Designing a minibinder for a molybdopterin synthase sulfur carrier subunit

The target is the molybdopterin synthase sulfur carrier subunit from Acidobacteriota.

Target sequence: MRVTVQFFARLRELAGCSSWTCEIADGATVADVWQAAEQQFPAIAAMAGRVSCAVNADFGRMNAVVHDGDEVAFLPPVSGGSATERD

Starting binder sequence: SEEILYNLHNAYQKGGRKEAKRVLKELFQMGDPELLKKILIRNGKKMLKRLKRKIKESKGKDKKKYKRKYKRFKKFYKALKELIPEILKELQ

Structure prediction before any mutation:
Amino acid sequence: MRVTVQFFARLRELAGCSSWTCEIADGATVADVWQAAEQQFPAIAAMAGRVSCAVNADFGRMNAVVHDGDEVAFLPPVSGGSATERD
Amino acid sequence: SEEILYNLHNAYQKGGRKEAKRVLKELFQMGDPELLKKILIRNGKKMLKRLKRKIKESKGKDKKKYKRKYKRFKKFYKALKELIPEILKELQ
Repeated sequence: MRVTVQFFARLRELAGCSSWTCEIADGATVADVWQAAEQQFPAIAAMAGRVSCAVNADFGRMNAVVHDGDEVAFLPPVSGGSATERD
Repeated sequence: SEEILYNLHNAYQKGGRKEAKRVLKELFQMGDPELLKKILIRNGKKMLKRLKRKIKESKGKDKKKYKRKYKRFKKFYKALKELIPEILKELQ
């Protein structure tokens, strides 16, 4: 199946592109899409574990299942954000 | 996580419409502006629905707390919906 990956902010710089068409196995999750993106653009691994995701514009979880034609956005933390701050 | 939406809301609470606009301009330079608009609008509406549910499910001090959060977030969300088209026009 194919999903469209959209990179924001520093992820765009690390990937060298703003969007990428990901071919991936049926039943894949957002986490699987991230792993495929890391294989294609190794520099984005610097942000692993710190990105937010949206599937078809809805904020989601990394374990959410994606479907053919879905749009998956990865958004890095904005300045001053940390995993320990009130979300 | 909804960190982006919370950061915008905090900017609005601290510095009003002007500060929220400044932060939002920075965000719209980060990527696809139409996708970012869709993300903010959808998830802002979801947050209002969540707060409304928390009011309904709460009692006493917690209910008052969620009513205040809802009122503040609703003001922010209205400002956000007005600011987005302003910023998109300025970025043309």

All structures and binding effects described here are computed predictions, not measurements.

Q: Is replacing the binder's M with K at position 30 likely to strengthen binding?

A: Yes, the predicted gain is large. In this binder loop, M30 rests against target F8 and A9 and forms a backbone hydrogen bond with A9. K30 keeps that bond but trades F8 for target R12 and E13, so reaching the target's helix may be what helps. Elsewhere, binder S1 gains a backbone hydrogen bond with target G60, and binder L5 and N43 settle against target F59 and D58, respectively. This mutant becomes the working design.

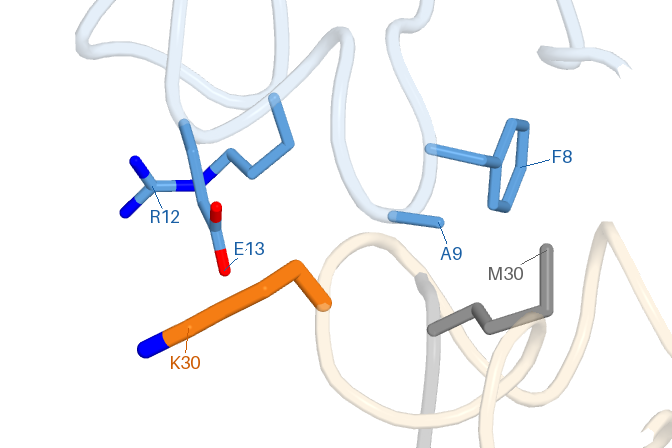
M to K at position 30, with the old side chain in gray, the new one in orange, and target F8, A9, R12 and E13 in blue. In every panel, a dashed line is a polar contact in that particular model; the text follows the consensus of the predictions, so the two can differ.

Q: Would Y to R at position 6 with K to T at position 30 bind any differently from the working design?

A: Yes, it is predicted to bind far more weakly. Position 6 makes no lasting contact with either residue in place. T30 hydrogen bonds to the backbone of target A9 and touches R12, but loses E13, while binder N43 leaves target D58. A short, branched threonine may fit this loop poorly, though it is not tested alone. Both replacements are dropped.

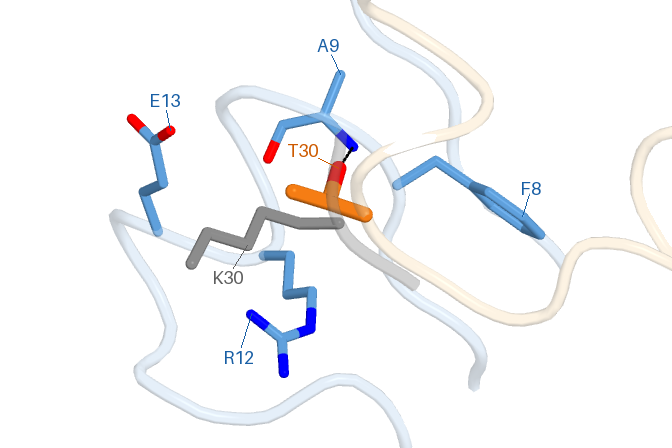
K to T at position 30, with target F8, A9, R12 and E13.

Q: Would S to M at position 1 hurt the binder's grip on the target?

A: Yes, it is expected to weaken binding. S1 shares a backbone hydrogen bond with target G60, whereas M1 only grazes target S52, C53, F59 and G60. The longer side chain seems to cost the bond without finding a snug fit in return. The working design keeps S1.

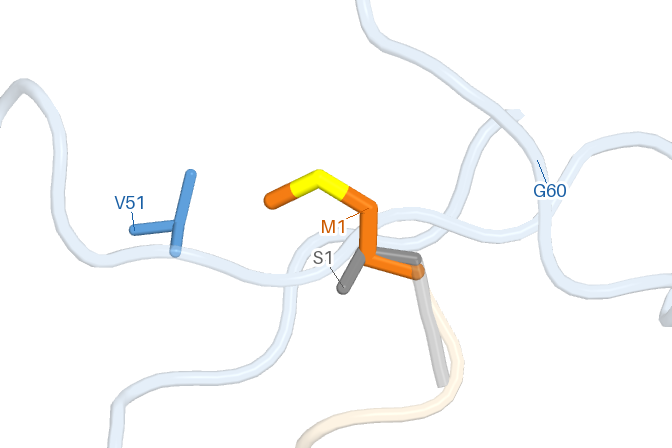
S to M at position 1, with target V51 and G60.

Q: Are V to I at position 23, E to D at position 26, K to E at position 30 and L to F at position 35 likely to strengthen binding?

A: No, together they weaken predicted binding. I23 still rests on target V78, D26 only brushes target A9, and F35 adds target A57 and A73 to the leucine's contacts. E30 keeps the lysine's contacts and forms a salt bridge with target R12, but puts its negative charge near target E13. That repulsion may contribute, though the replacements cannot be judged separately. None is kept.

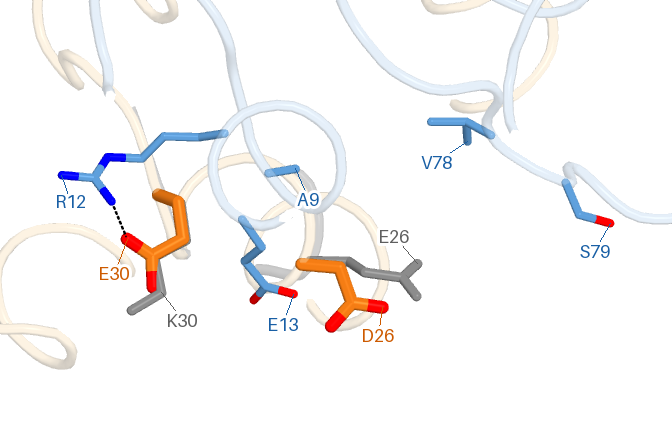
K to E at position 30 and E to D at position 26, with target A9, R12, E13, V78 and S79.

Q: Would a mutant with E to L at position 2, E to K at position 3, L to F at position 27 and D to A at position 32 bind any differently?

A: Yes, its computed binding is much weaker. Positions 2 and 3 keep their contacts, F27 spreads from target V78 onto A9, L75 and P76, and A32 settles on target F8. Binder R42 gains a hydrogen bond to the backbone of target N56, while binder S1 loses its bond with target G60. These contacts do not readily explain so large a drop. The working design is unchanged.

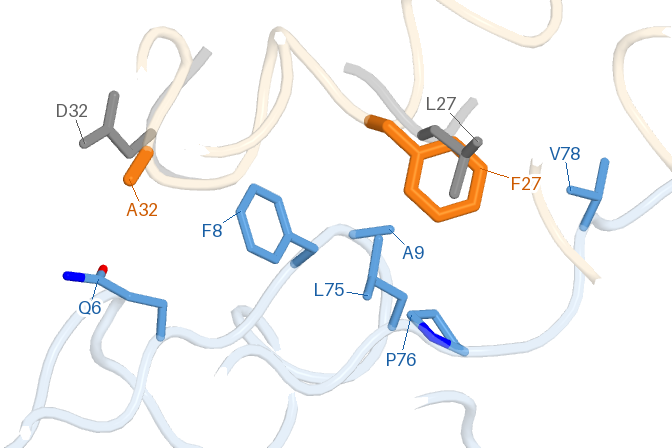
L to F at position 27 and D to A at position 32, with target Q6, F8, A9, L75, P76 and V78.

Q: Would I to W at position 39 hurt the binder's grip?

A: Yes, predicted binding falls sharply. I39, in the binder's third helix, nestles against target A54, A57 and F59. The mutant cannot be placed reliably on the target, which suggests that tryptophan is too bulky for this close approach to small alanines. I39 stays.

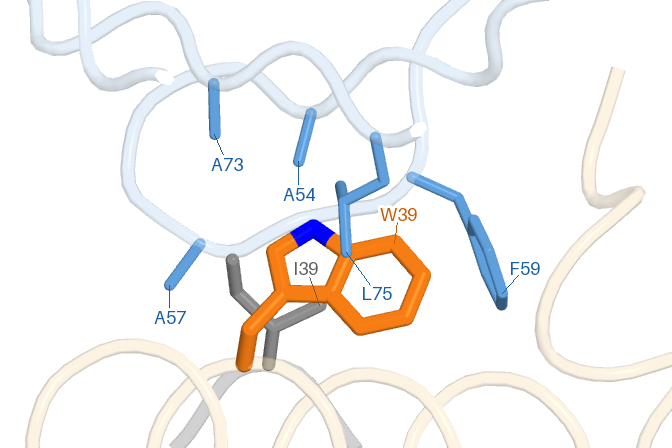
I to W at position 39, with target A54, A57, F59, A73 and L75.

Q: Are I to F at position 4, A to I at position 11, L to E at position 36 and I to V at position 39 likely to strengthen binding?

A: No, they are predicted to weaken it greatly. In the working design, I4 lies against target F59 and L75, A11 skims target G80, L36 covers target F8, and I39 meets target A54, A57 and F59. No dependable bound structure emerges for the mutant. Putting a charged glutamate against the F8 ring is one plausible cause among several. All are discarded.

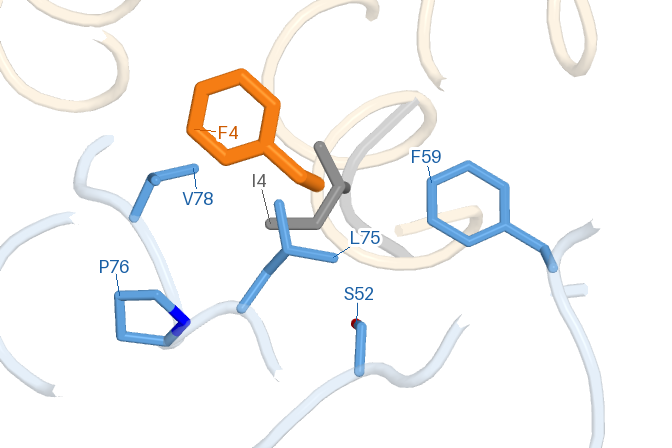
I to F at position 4, overlaid on the earlier design's pose, with target S52, F59, L75, P76 and V78.

Q: Would S to N at position 1 with A to G at position 11 make any difference to binding?

A: No, essentially none is predicted. N1 keeps the hydrogen bond with target G60, which runs between backbones and so need not depend on serine. G11 gives up only a faint touch on target G80. Neither replacement is carried forward.

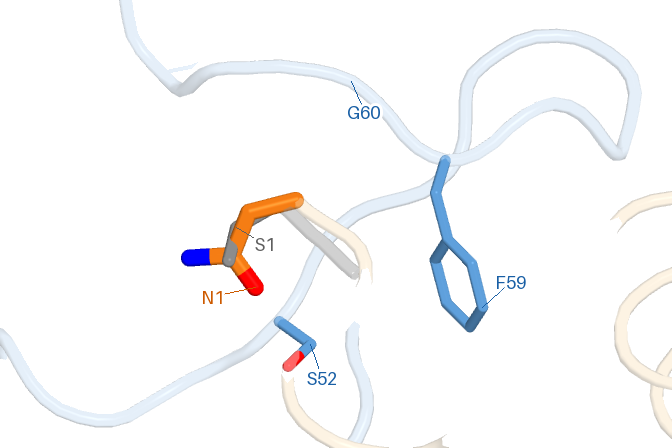
S to N at position 1, with target S52, F59 and G60.

Q: Would I to V at position 4, E to D at position 26, D to N at position 32 and K to R at position 69 hurt the binder's grip?

A: No, they are expected to improve it. Position 4 shifts from target F59 and L75 to V78, and binder N7 gains a hydrogen bond to the V78 backbone. Neutral N32 rests on target F8, a ring the charged aspartate only brushes. D26 stays marginal, R69 has no lasting contact, and binder N43 slips off target D58. A better fit around V78 and F8 may explain the gain, but no replacement earns sole credit. All enter the working design.

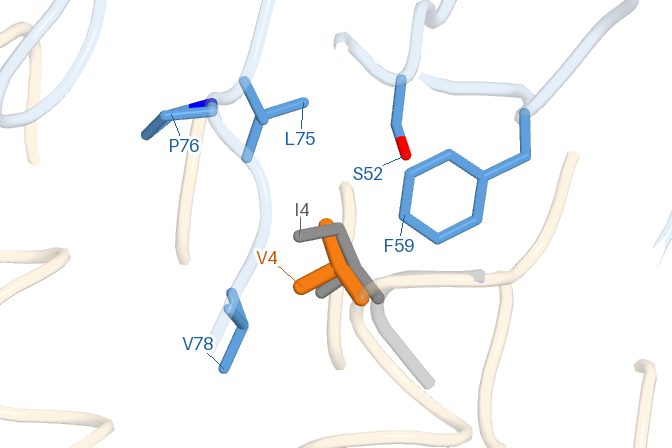
I to V at position 4, with target S52, F59, L75, P76 and V78.

Q: Are S to P at position 1 and E to F at position 2 likely to strengthen binding?

A: Yes, modelled binding improves. P1 gives up the hydrogen bond with target G60 but, unlike the earlier methionine, sits firmly against F59 and G60. F2 lies on target F59, as the glutamate does. Binder N43 regains target D58, while binder N32 leaves target F8. The pair may offer the F59 ring a more suitable nonpolar setting, and both are kept.

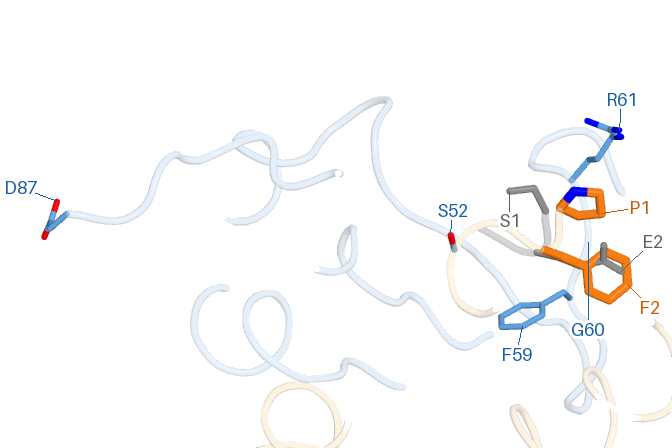
S to P at position 1 and E to F at position 2, with target S52, F59, G60, R61 and D87.

Q: Would D to E at position 26 with N to F at position 43 bind any differently from the working design?

A: Yes, far more weakly by prediction, and with no trustworthy bound arrangement. Binder N43 hydrogen bonds to the backbone of target A57 and F59, which a phenylalanine side chain cannot do. Since D26 hardly reaches the target and earlier designs tolerate glutamate there, position 43 is the likelier cause. Neither replacement is kept.

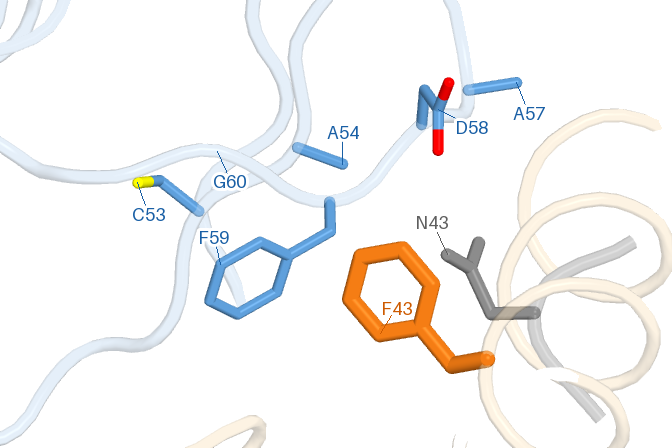
N to F at position 43, with target C53, A54, A57, D58, F59 and G60.

Q: Would D to A at position 26 hurt the binder's grip?

A: No, predicted binding holds steady. Both residues merely skim target A9 from the binder's second helix, so the charge appears to contribute little. The working design retains D26.

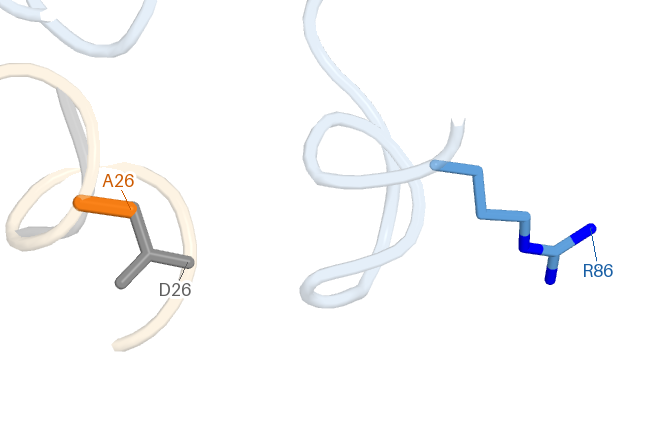
D to A at position 26, with target R86.

Q: Are Y to R at position 6, H to N at position 9, N to G at position 10 and K to L at position 30 likely to strengthen binding?

A: Yes, computed binding is stronger. Positions 6 and 9 still make no lasting contact, G10 just reaches target G81, and binder F2 comes off target F59. L30 preserves the backbone bond with target A9 and the contacts with A9, R12 and E13. Leucine may help by covering that surface without a positive charge near R12, but its effect is not isolated. All join the working design.

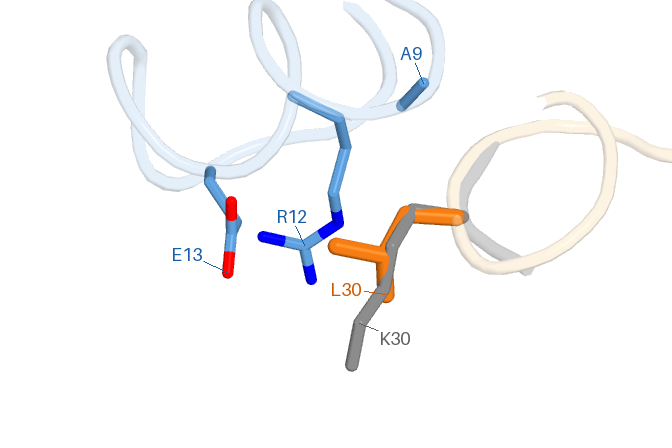
K to L at position 30, with target A9, R12 and E13.

Q: Would N to L at position 7 with D to F at position 26 bind any differently?

A: Yes, it is expected to bind much more weakly, and its placement on the target is uncertain. Leucine cannot reproduce the side-chain hydrogen bond from binder N7 to the backbone of target V78. That loss is a plausible cause, although a large ring in place of the marginal D26 could also interfere. Both replacements are dropped.

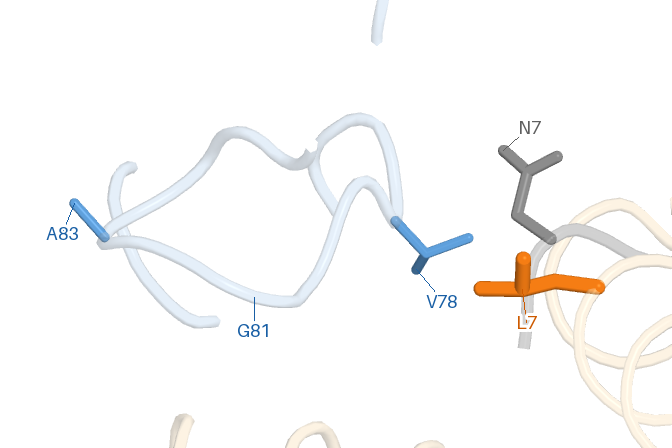
N to L at position 7, with target V78, G81 and A83.

Q: Would L to A at position 27 hurt the binder's grip?

A: Yes, the predicted loss is large. From the second helix, L27 covers target L75, P76 and V78, whereas A27 only grazes target A9. Alanine appears too short to bury this hydrophobic patch. L27 stays.

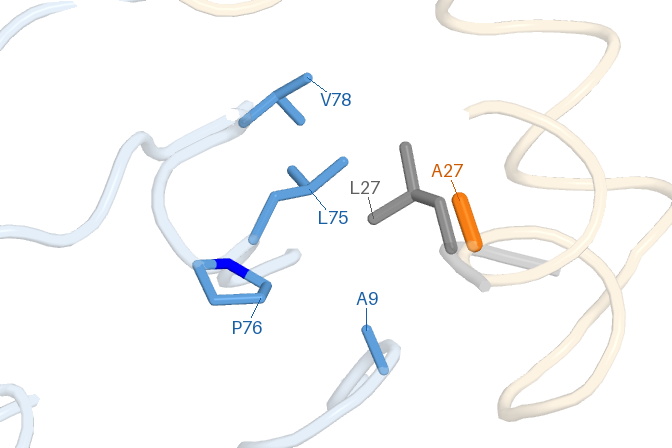
L to A at position 27, with target A9, L75, P76 and V78.

Q: Is D to I at position 26 likely to strengthen binding?

A: No, it is predicted to be about neutral. Like the aspartate, I26 scarcely meets target A9, and binder L27 loses touch with target L75 at no evident cost. Position 26 again seems peripheral, and the replacement is not kept.

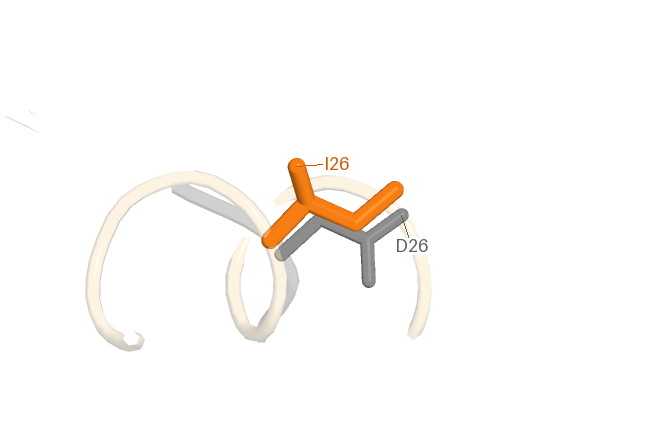
D to I at position 26, with no target residue near enough to draw.

The best design overall is the working design completed by the replacements at positions 6, 9, 10 and 30. It differs from the start by carrying P1, F2, V4, R6, N9, G10, D26, L30, N32 and R69. It is predicted to bind far better than the starting binder, and its interface is modelled with confidence.

Final binder sequence: PFEVLRNLNGAYQKGGRKEAKRVLKDLFQLGNPELLKKILIRNGKKMLKRLKRKIKESKGKDKKKYKRRYKRFKKFYKALKELIPEILKELQ

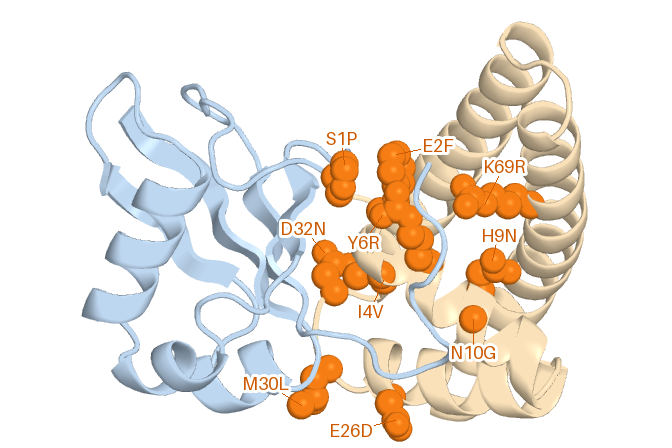
The whole final complex, with the target in pale blue, the binder in pale orange and the side chains that differ from the start as orange spheres.

Against this target, the predictions favor medium-sized nonpolar side chains over its hydrophobic surface. Binder V4 and L27 share the patch around target L75 and V78, binder L35 and L36 cover target F8, and binder I39 fits against target A54, A57 and F59. Position 30 does best with leucine or lysine, bonding to the backbone of target A9 while reaching R12 and E13. Position 1 does best when it holds target G60, through either a backbone bond or proline's close fit.

The predictions also favor keeping binder N7 and N43, whose amides bond to the target's backbone. Binder R42 and K46 form salt bridges with target D58, though neither is tested by replacement, and position 26 accepts acidic or aliphatic residues. The clearest things to avoid are tryptophan's bulk at position 39, a side chain as short as alanine at 27 and methionine at 1. With less certainty, because they come in combined mutants, the predictions disfavor nonpolar residues at 7 and 43, glutamate at 36, and threonine or glutamate at 30.